# Side-chain swaps in a nanobody against HgdH

The target is (R)-2-hydroxyglutarate dehydrogenase (HgdH) from *Acidaminococcus fermentans*.

Target sequence: MKVLCYGVRDVELPIFEACNKEFGYDIKCVPDYLNTKETAEMAAGFDAVILRGNCFANKQNLDIYKKLGVKYILTRTAGTDHIDKEYAKELGFPMAFVPRYSPNAIAELAVTQAMMLLRHTAYTTSRTAKKNFKVDAFMFSKEVRNCTVGVVGLGRIGRVAAQIFHGMGATVIGEDVFEIKGIEDYCTQVSLDEVLEKSDIITIHAPYIKENGAVVTRDFLKKMKDGAILVNCARGQLVDTEAVIEAVESGKLGGYGCDVLDGEASVFGKDLEGQKLENPLFEKLVDLYPRVLITPHLGSYTDEAVKNMVEVSYQNLKDLAETGDCPNKIK

Starting nanobody, numbered sequentially along the chain: QLQLVESGGGLVQPGGSLRLSCAASGFTFSSYAMAWVRQPHGKGLEYIATISYSGSRTFYSDSVKGRFTISRDNAKNTLYLQMNSLKPEDTAMYYCARTIRVDSGWTYDYKGQGTQVTVSS

Folding the sequences together gives this model.
């Protein structure tokens, strides 16, 4: 079975090769994304493709794949909106995706940002990088064991974040729109108002539902404790960016950390050093460093997340080829 | 065994009001987020509103925000939709739906038989 893997970065290559030892595919990994006629034509002589979210399996590219004799379309992503699923089904392509790969990767990044804000490590290390070793009052910190941590969203990722903060000695409370059972050893499920009232640190792990709008609004921020820390490593649309900027500027938020921004495509993945950003809200966020920490959508850029994405994709292909079905088939 | 039974639909003039009810049985109603969805004739399902398991949080589509109010009574295992300022475009079959968490999103795993709402002069 010949497999073309798109959007593979050099650091990921050893993982692709190691995972293949149990499958024995003839794999080719390319840094290119499926986004042009030319990159679609790279699949000539291949039986299957493994896509990423920046790959576009649109009608044009699917027609090329059909003509080239590609049989299977896999994506190492939880989202599938980059595939024209209806047309691919019409052309007879079996398709599969990766619904879950590492809640730990995302939860750990959220914990990391919260702890950097709590202990002022971005501020401190930026100064020592310039040979300033002076200690000042801003470096004085509260220990996390004396904090209440509020987790908004108690799905797989939020529960891992709750477990980590509990293991660090924090009091952990959480909110979800569902009653969540089996969390009592590390988290008390409470109302959103109680999370807002009591938490020194709030981390967001809720899904974004377009019809429901942002979770973190001006009203949300108003109800938070003065000087509390907020972290969003879920979806950029969950947060009113202008409201968060105002809250940091006024001191209502002691810090804000994020791995996502609403409209992040205009900046993430680009070297814009020395340039003014087009989005004035993003310009303000950057200027608020070190009280605002931005990582450029790194939540799943880890060894375990990539390993799971690749292993599940290889298994999905095996299942489709042997039986015509798999648990992760796109229907 | 699992049942969602909608009632309270009918014919109403533009600007009027209706209150829909949904009786739930066969599951622990108070543990689930619940939703109203509608299907206009010849169209797909349209999201209307969601309410959290305790009733403490509510969410509305832009098409009904400010006019409709979702509520629940967990002691009676009943979901409600108060519909005010009704418009002809609100004409649809209205369904009560049980919402479940899947991966990083929400979906509906069970939908009732529906109740018809018709807004017409």
């Amino acid at each position: 079975m010949k497999v073309l893997c798109y959007g593979v970065r050099d650091v990921e290559l050893p993982i692709f090769e190691a995972c293949n030892k149990e499958f024995g595919y003839d794999i080719k990994c390319v840094p290119d994304y499926l986004n042009t006629k030319e990159t679609a034509e790279m699949a000539a002589g291949f039986d299957a493709v493994i896509l990423r979210g920046n790959c576009f399996a649109n009608k044009q590219n699917l027609d090329i794949y059909k003509k080239l004799g590609v049989k299977y379309i896999l994506t190492r992503t939880a989202g599938t909106d980059h595939i024209d699923k209806e047309y691919a089904k019409e052309l007879g392509f079996p398709m599969a995706f990766v619904p879950r790969y590492s809640p730990n990767a995302i939860a750990e990044l959220a914990v990391t940002q919260a702890m950097m804000l709590l202990r002022h490590t971005a501020y401190t290390t930026s100064r020592t990088a310039k040979k300033n070793f002076k200690v000042d009052a801003f470096m004085f910190s509260k220990e996390v064991r004396n904090c209440t941590v509020g987790v908004v969203g108690l799905g797989r990722i939020g529960r891992v974040a709750a477990q980590i903060f509990h293991g660090m000695g924090a009091t952990v409370i959480g909110e979800d729109v569902f009653e969540i059972k089996g969390i009592e050893d590390y988290c008390t499920q409470v109302s959103l108002d109680e999370v807002l009232e009591k938490s020194d640190i709030i981390t967001i792990h809720a899904p974004y539902i377009k019809e429901n709008g942002a979770v973190v609004t001006r009203d949300f921020l108003k109800k938070m404790k003065d000087g509390a820390i907020l972290v969003n490593c879920a979806r950029g649309q969950l947060v009113d960016t202008e409201a968060v900027i105002e809250a940091v500027e006024s001191g209502k938020l002691g810090g804000y950390g994020c791995d996502v921004l609403d409209g992040e495509a205009s900046v993430f993945g680009k070297d814009l050093e020395g340039q003014k950003l087009e989005n004035p809200l993003f310009e303000k966020l950057v200027d608020l460093y070190p009280r605002v920490l931005i990582t450029p959508h790194l939540g799943s850029y880890t060894d375990e997340a990539v390993k799971n994405m690749v292993e599940v994709s290889y298994q999905n292909l095996k299942d489709l080829a042997e039986t015509g079905d798999c648990p992760n088939k796109i229907k | 065994q699992l049942q969602l039974v909608e009632s309270g639909g009918g014919l109403v003039q533009p600007g009027g009001s209706l209150r829909l009810s949904c009786a739930a049985s066969g599951f622990t109603f108070s543990s689930y987020a619940m939703a109203w969805v509608r299907q206009p004739h010849g169209k797909g399902l349209e999201y209307i509103a969601t309410i959290s398991y305790s009733g403490s949080r509510t969410f509305y589509s832009d098409s009904v925000k400010g006019r409709f109010t979702i509520s629940r009574d967990n002691a009676k295992n009943t979901l409600y939709l108060q519909m005010n300022s009704l418009k002809p475009e609100d004409t649809a079959m209205y369904y009560c739906a049980r919402t479940i968490r899947v991966d990083s999103g929400w979906t509906y795993d069970y939908k009732g038989q529906g109740t018809q709402v018709t807004v017409s002069s």

Every structure and binding outcome here is computed rather than measured.

## Design 1: Y53K/R57I/F59Q

The binder's Tyr53 lies against target Val177, Phe178 and Glu179, sharing a backbone hydrogen bond with Val177. Its Arg57 forms a salt bridge with target Glu175 and touches Leu192, while its Phe59 meets target Val177 and Asn212.

Predicted affinity falls sharply, and the starting nanobody remains the baseline. No reliable pose emerges, so new contacts cannot be read. Losing aromatic surface and a charge pair together is a plausible cause, but no swap can be singled out.

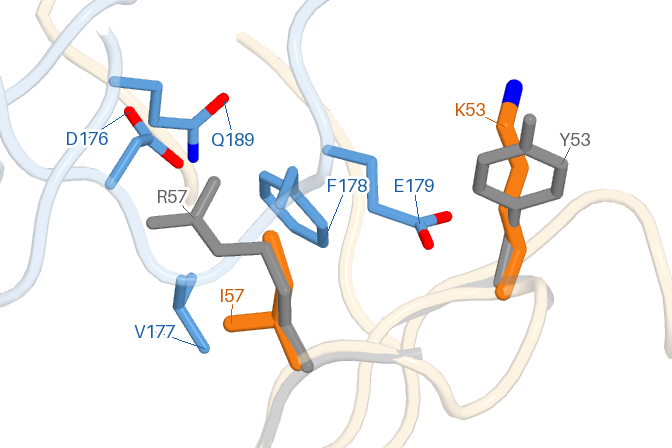
R57I and Y53K near target Val177, Phe178 and Glu179, with the old binder overlaid on the new pose; old side chains are gray, new ones orange and target residues blue. These views use one predicted model apiece and draw its polar contacts as dashes; the discussion ignores those that don't recur across predictions.

## Design 2: R101Y/V102E/W106L

Binder Arg101 makes a salt bridge with target Asp176 and leans on Phe178. Binder Trp106 covers target Val177, Phe178 and Ile209, whereas binder Val102 has no consistent partner.

This is a poorer predicted binder, and it is set aside. The new Tyr101 hydrogen-bonds to target Asp176 and touches Phe178 and Pro207, but Leu106 does not reach target Val177. Binder Tyr32 gains contact with target Phe178 as binder Thr99 loses it. Both the lost charge pair and the smaller hydrophobic cover may contribute.

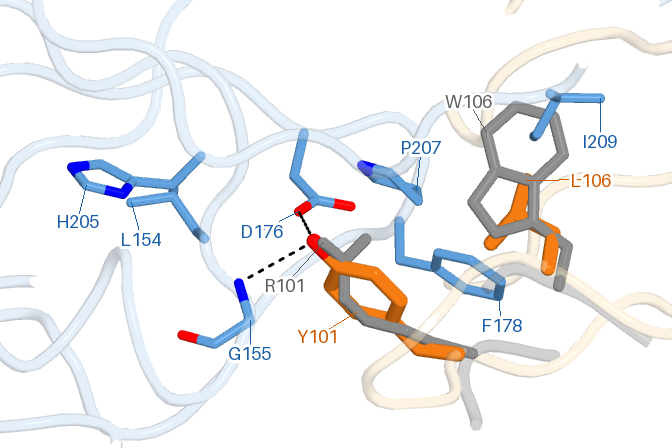
R101Y and W106L beside target Asp176, Phe178, Pro207 and Ile209.

## Design 3: F59H/V102T/S104E

Of these binder residues, only Phe59 steadily touches the target, at Val177 and Asn212.

The modelled interaction gets weaker, so the baseline stands. His59 keeps target Asn212 but loses Val177, and Glu104 only grazes the target. Binder Thr99 and Trp106 lose target Phe178, and Trp106 also loses Val177. Histidine, smaller and more polar than phenylalanine, probably suits this hydrophobic patch less well.

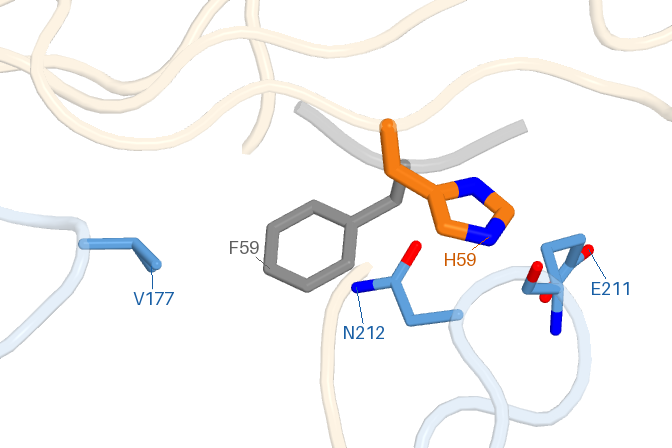
F59H with target Val177, Glu211 and Asn212.

## Design 4: F59W/V102T

Binder Phe59, resting on target Val177 and Asn212, now becomes tryptophan, and the unengaged Val102 again becomes threonine.

Predicted affinity rises, and this design becomes the baseline. Trp59 keeps the same partners, Thr102 has no steady one, and binder Asp103 now nestles against its salt-bridge partner, target Arg100. The larger ring may cover the patch more fully, although neither swap is tested alone.

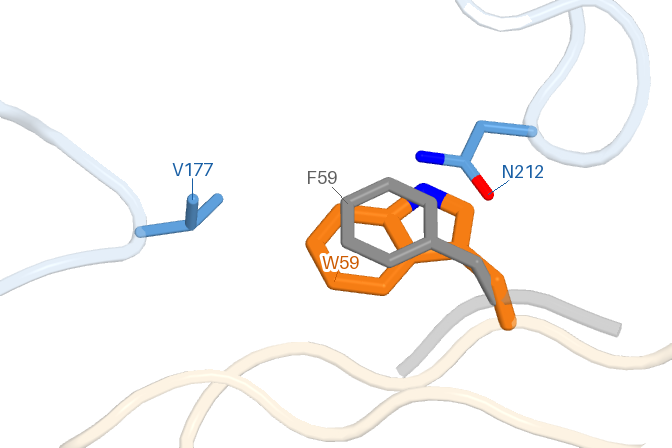
F59W beside target Val177 and Asn212.

## Design 5: S31N

Binder Ser31 holds target Glu179 through a backbone-to-backbone hydrogen bond and a further hydrogen bond.

The swap is predicted to impair binding severely and is dropped. Asn31 retains only the backbone bond. Farther away, binder Arg101 loses contact with target Gly155, and binder Asp103 no longer nestles against target Arg100. Serine's short hydroxyl probably fits a geometry that the longer amide cannot reproduce: polar side chains are not interchangeable.

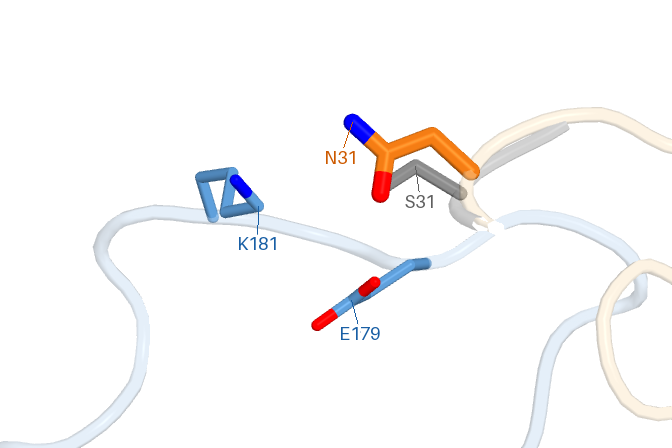
S31N near target Glu179 and Lys181.

## Design 6: W59F/S104Y

Binder Trp59 sits against target Val177 and Asn212, while binder Ser104 just brushes target Pro207 and Tyr208.

Predicted affinity falls, and neither swap is kept. Phe59 has the same partners as tryptophan, and Tyr104 reaches target Ala78 and Gly79. Read alongside design 4, this suggests that the larger ring matters at position 59, though tyrosine could carry its own cost.

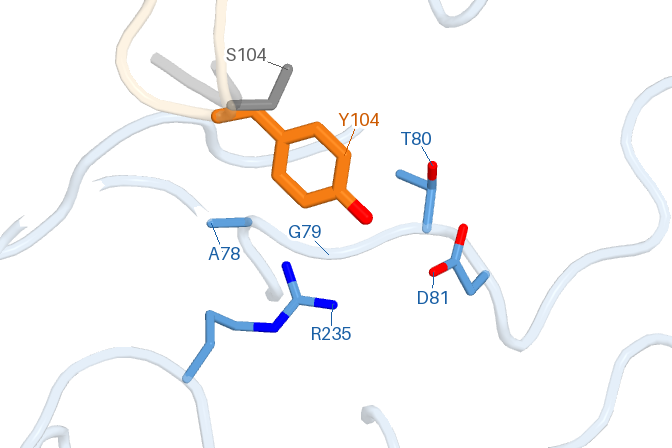
S104Y with target Ala78, Gly79 and Arg235.

## Design 7: W59F/R101Y/W106I

Binder Trp59 touches target Val177 and Asn212, and binder Trp106 spans target Val177, Phe178 and Ile209. Binder Arg101 pairs with target Asp176 and contacts Gly155 and Phe178.

The combination is predicted to be harmful, leaving the baseline unchanged. Phe59 keeps its predecessor's partners, Tyr101 trades the salt bridge for a hydrogen bond, and Ile106 misses target Val177. Binder Thr99 also loses target Phe178. The likely reasons echo design 2, but because positions 101 and 106 change together both times, their effects remain entangled.

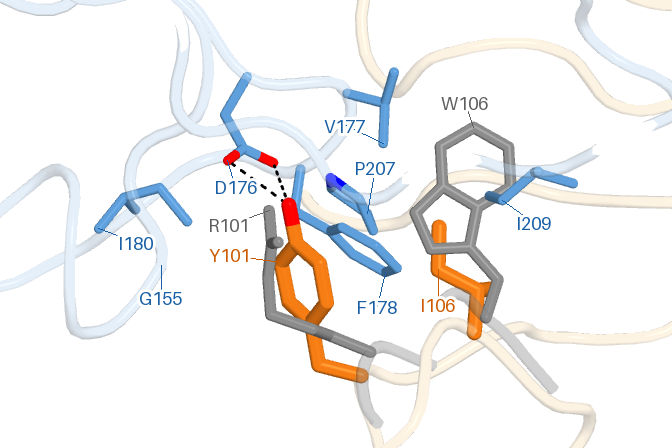
R101Y and W106I among target Asp176, Val177, Phe178 and Ile209.

## Design 8: S104E/W106F

Binder Ser104 skims target Pro207 and Tyr208, and binder Trp106 lies across target Val177, Phe178 and Ile209.

Predicted affinity is essentially unchanged, and the baseline stays. Phe106 preserves tryptophan's partners, Glu104 touches target Phe97, and binder Arg101 loses target Gly155. An aromatic ring at 106 seems to provide the reach that leucine and isoleucine lack.

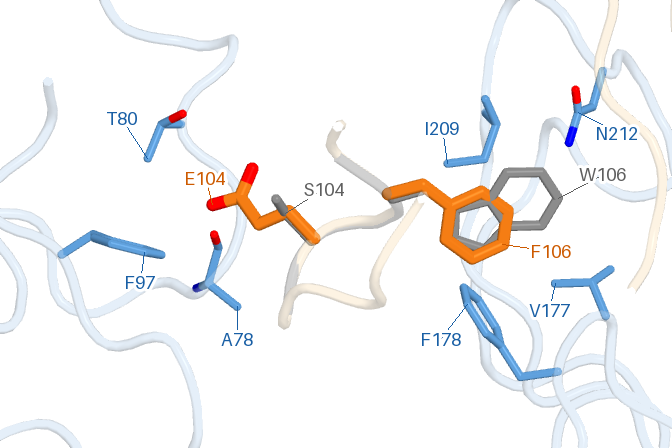
W106F and S104E with target Phe97, Val177, Phe178 and Ile209.

## Design 9: T99M/S104E

Binder Thr99 contacts target Phe178, while binder Ser104 makes only glancing contact with target Pro207 and Tyr208.

The modelled interaction gets slightly stronger, and both swaps join the baseline. Met99 stays against target Phe178, and Glu104 forms a salt bridge with target Arg235. Either that charge pair or methionine's flexible, nonpolar fit to the ring could explain the small gain.

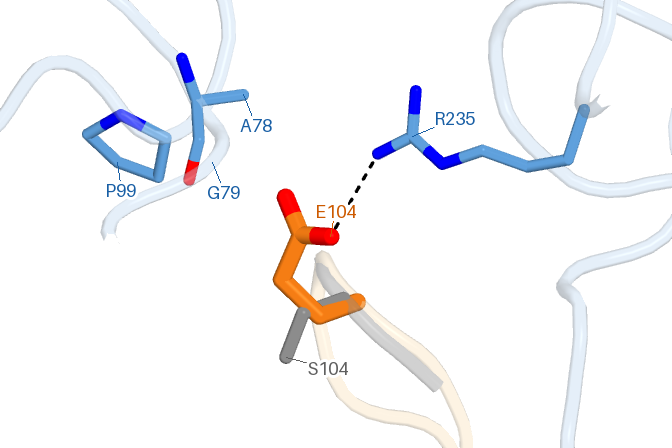
S104E near target Ala78, Pro99 and Arg235.

## Design 10: S56T/R98K/M99T

Binder Ser56 and Arg98 have no lasting target contacts, and binder Met99 rests on target Phe178.

The swaps are predicted to be harmless but offer no gain, so none is carried forward. Thr56 and Lys98 remain unengaged, while Thr99 and binder Tyr32 touch target Phe178. Binder Ala33 and Trp106 lose target Val177. These shifts may offset each other, and methionine appears dispensable at 99.

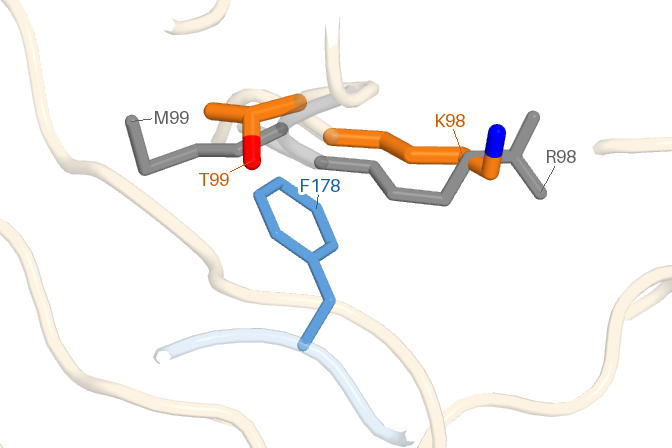
M99T and R98K with target Phe178.

## Design 11: S31Y/W59F/M99T

Binder Ser31 hydrogen-bonds to target Glu179, binder Trp59 meets target Val177 and Asn212, and binder Met99 touches target Phe178.

This is a far poorer predicted binder and is discarded. Tyr31 lies against target Glu179 and Lys181, keeping the backbone hydrogen bond but losing the other. Phe59 and Thr99 retain their positions' partners, while binder Ala33 loses target Val177. Design 5 makes the loss of serine the main suspect, with W59F possibly adding to it.

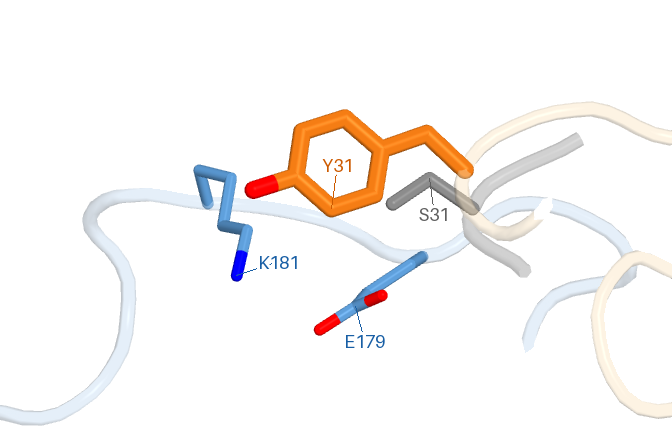
S31Y beside target Glu179 and Lys181.

## Design 12: A33I/G105M

Binder Ala33 tucks against target Val177 and Phe178, and binder Gly105 lightly brushes target Pro207 and Ile209.

The modelled interaction gets much weaker, and the baseline holds. There is no trustworthy pose to inspect. Isoleucine may crowd a space suited to a methyl group, or replacing glycine may prevent a backbone shape that the binder's loop needs.

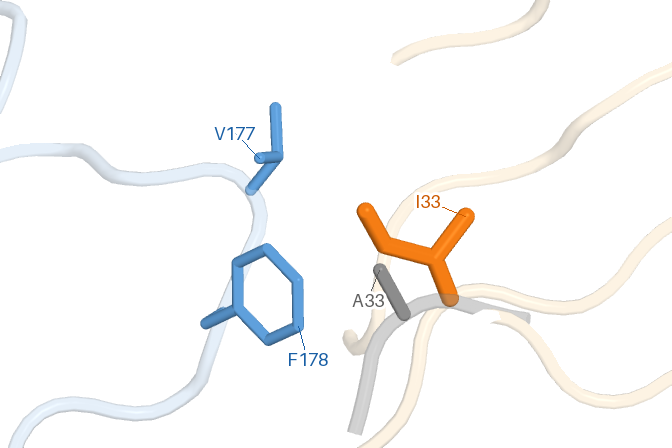
A33I with target Val177 and Phe178.

## Design 13: T50A/M99T/W106Y

Binder Thr50 has no regular target partner. Binder Met99 touches target Phe178, and binder Trp106 covers target Val177, Phe178 and Ile209.

Predicted binding stays about level, so the baseline is retained. Tyr106 keeps tryptophan's partners and adds target Pro207, Thr99 still meets target Phe178, and Ala50 remains unengaged. Binder Glu104 gains contact with target Phe97. Again, a different aromatic ring seems acceptable at 106.

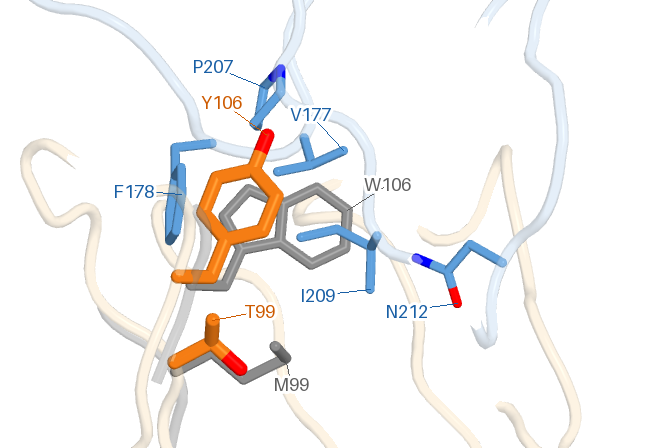
W106Y and M99T beside target Val177, Phe178, Pro207 and Ile209.

## Design 14: T91S/D103P/W106Y

Binder Thr91 makes no steady target contact, binder Asp103 rests on target Pro99, and binder Trp106 spans target Val177, Phe178 and Ile209.

The swaps are predicted to improve binding slightly, and all enter the baseline. Pro103 stays against target Pro99, Tyr106 adds target Pro207, and binder Tyr32 gains target Phe178. Ser91 stays unengaged. Proline may stiffen the binder's loop while tyrosine broadens its contact, but the gain belongs to the set.

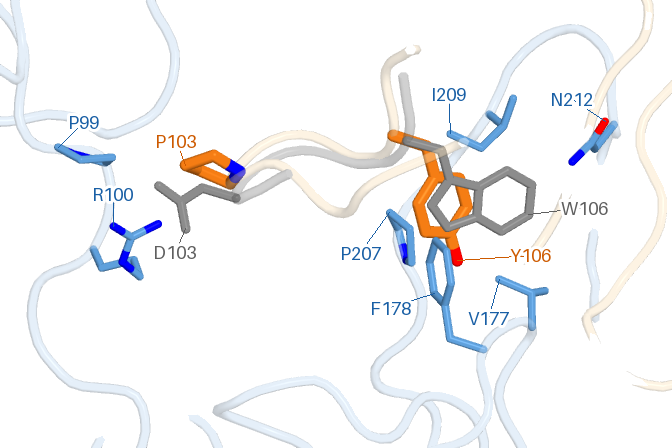
W106Y and D103P with target Pro99, Arg100, Phe178 and Pro207.

## The resulting nanobody: F59W/T91S/T99M/V102T/D103P/S104E/W106Y

Design 14 is the overall best, combining its own swaps with those of designs 4 and 9. It is a far better predicted binder than the start, and its interface is modelled with confidence.

Final sequence: QLQLVESGGGLVQPGGSLRLSCAASGFTFSSYAMAWVRQPHGKGLEYIATISYSGSRTWYSDSVKGRFTISRDNAKNTLYLQMNSLKPEDSAMYYCARMIRTPEGYTYDYKGQGTQVTVSS

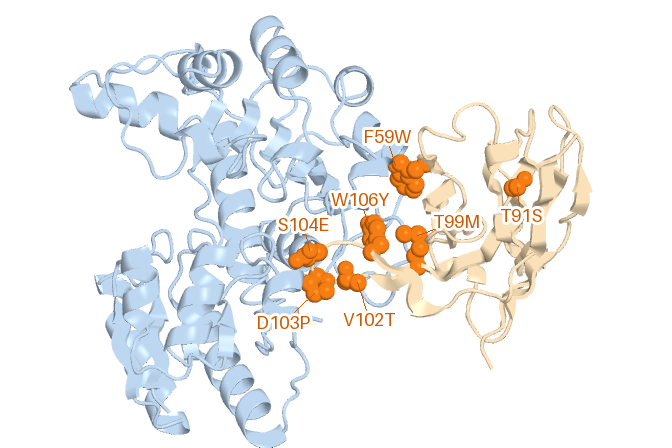
The whole final complex, with the target pale blue, the binder pale orange and side chains that differ from the start as orange spheres.

## What this target wants from a binder

The predictions favor hydrophobic cover around target Val177 and Phe178, supplied by binder Ala33, Tyr53 and positions 59, 99 and 106. Tryptophan fares best at 59. Tryptophan, phenylalanine and tyrosine all serve at 106, as do methionine and threonine at 99.

Around that patch, they favor polar partners for the target's acidic residues: binder Ser31 for Glu179, Arg57 for Glu175 and Arg101 for Asp176. Only Ser31 is supported by a swap made alone. Binder positions 102 to 104 appear more permissive, and Glu104's salt bridge is not among the final design's steady contacts.

The predictions argue most directly against replacing binder Ser31 with something larger. With less certainty, since these swaps come in combinations, they disfavor histidine at 59, tyrosine at 101, leucine or isoleucine at 106, added bulk at 33 and 105, and removing Tyr53, Arg57 and the ring at 59 together.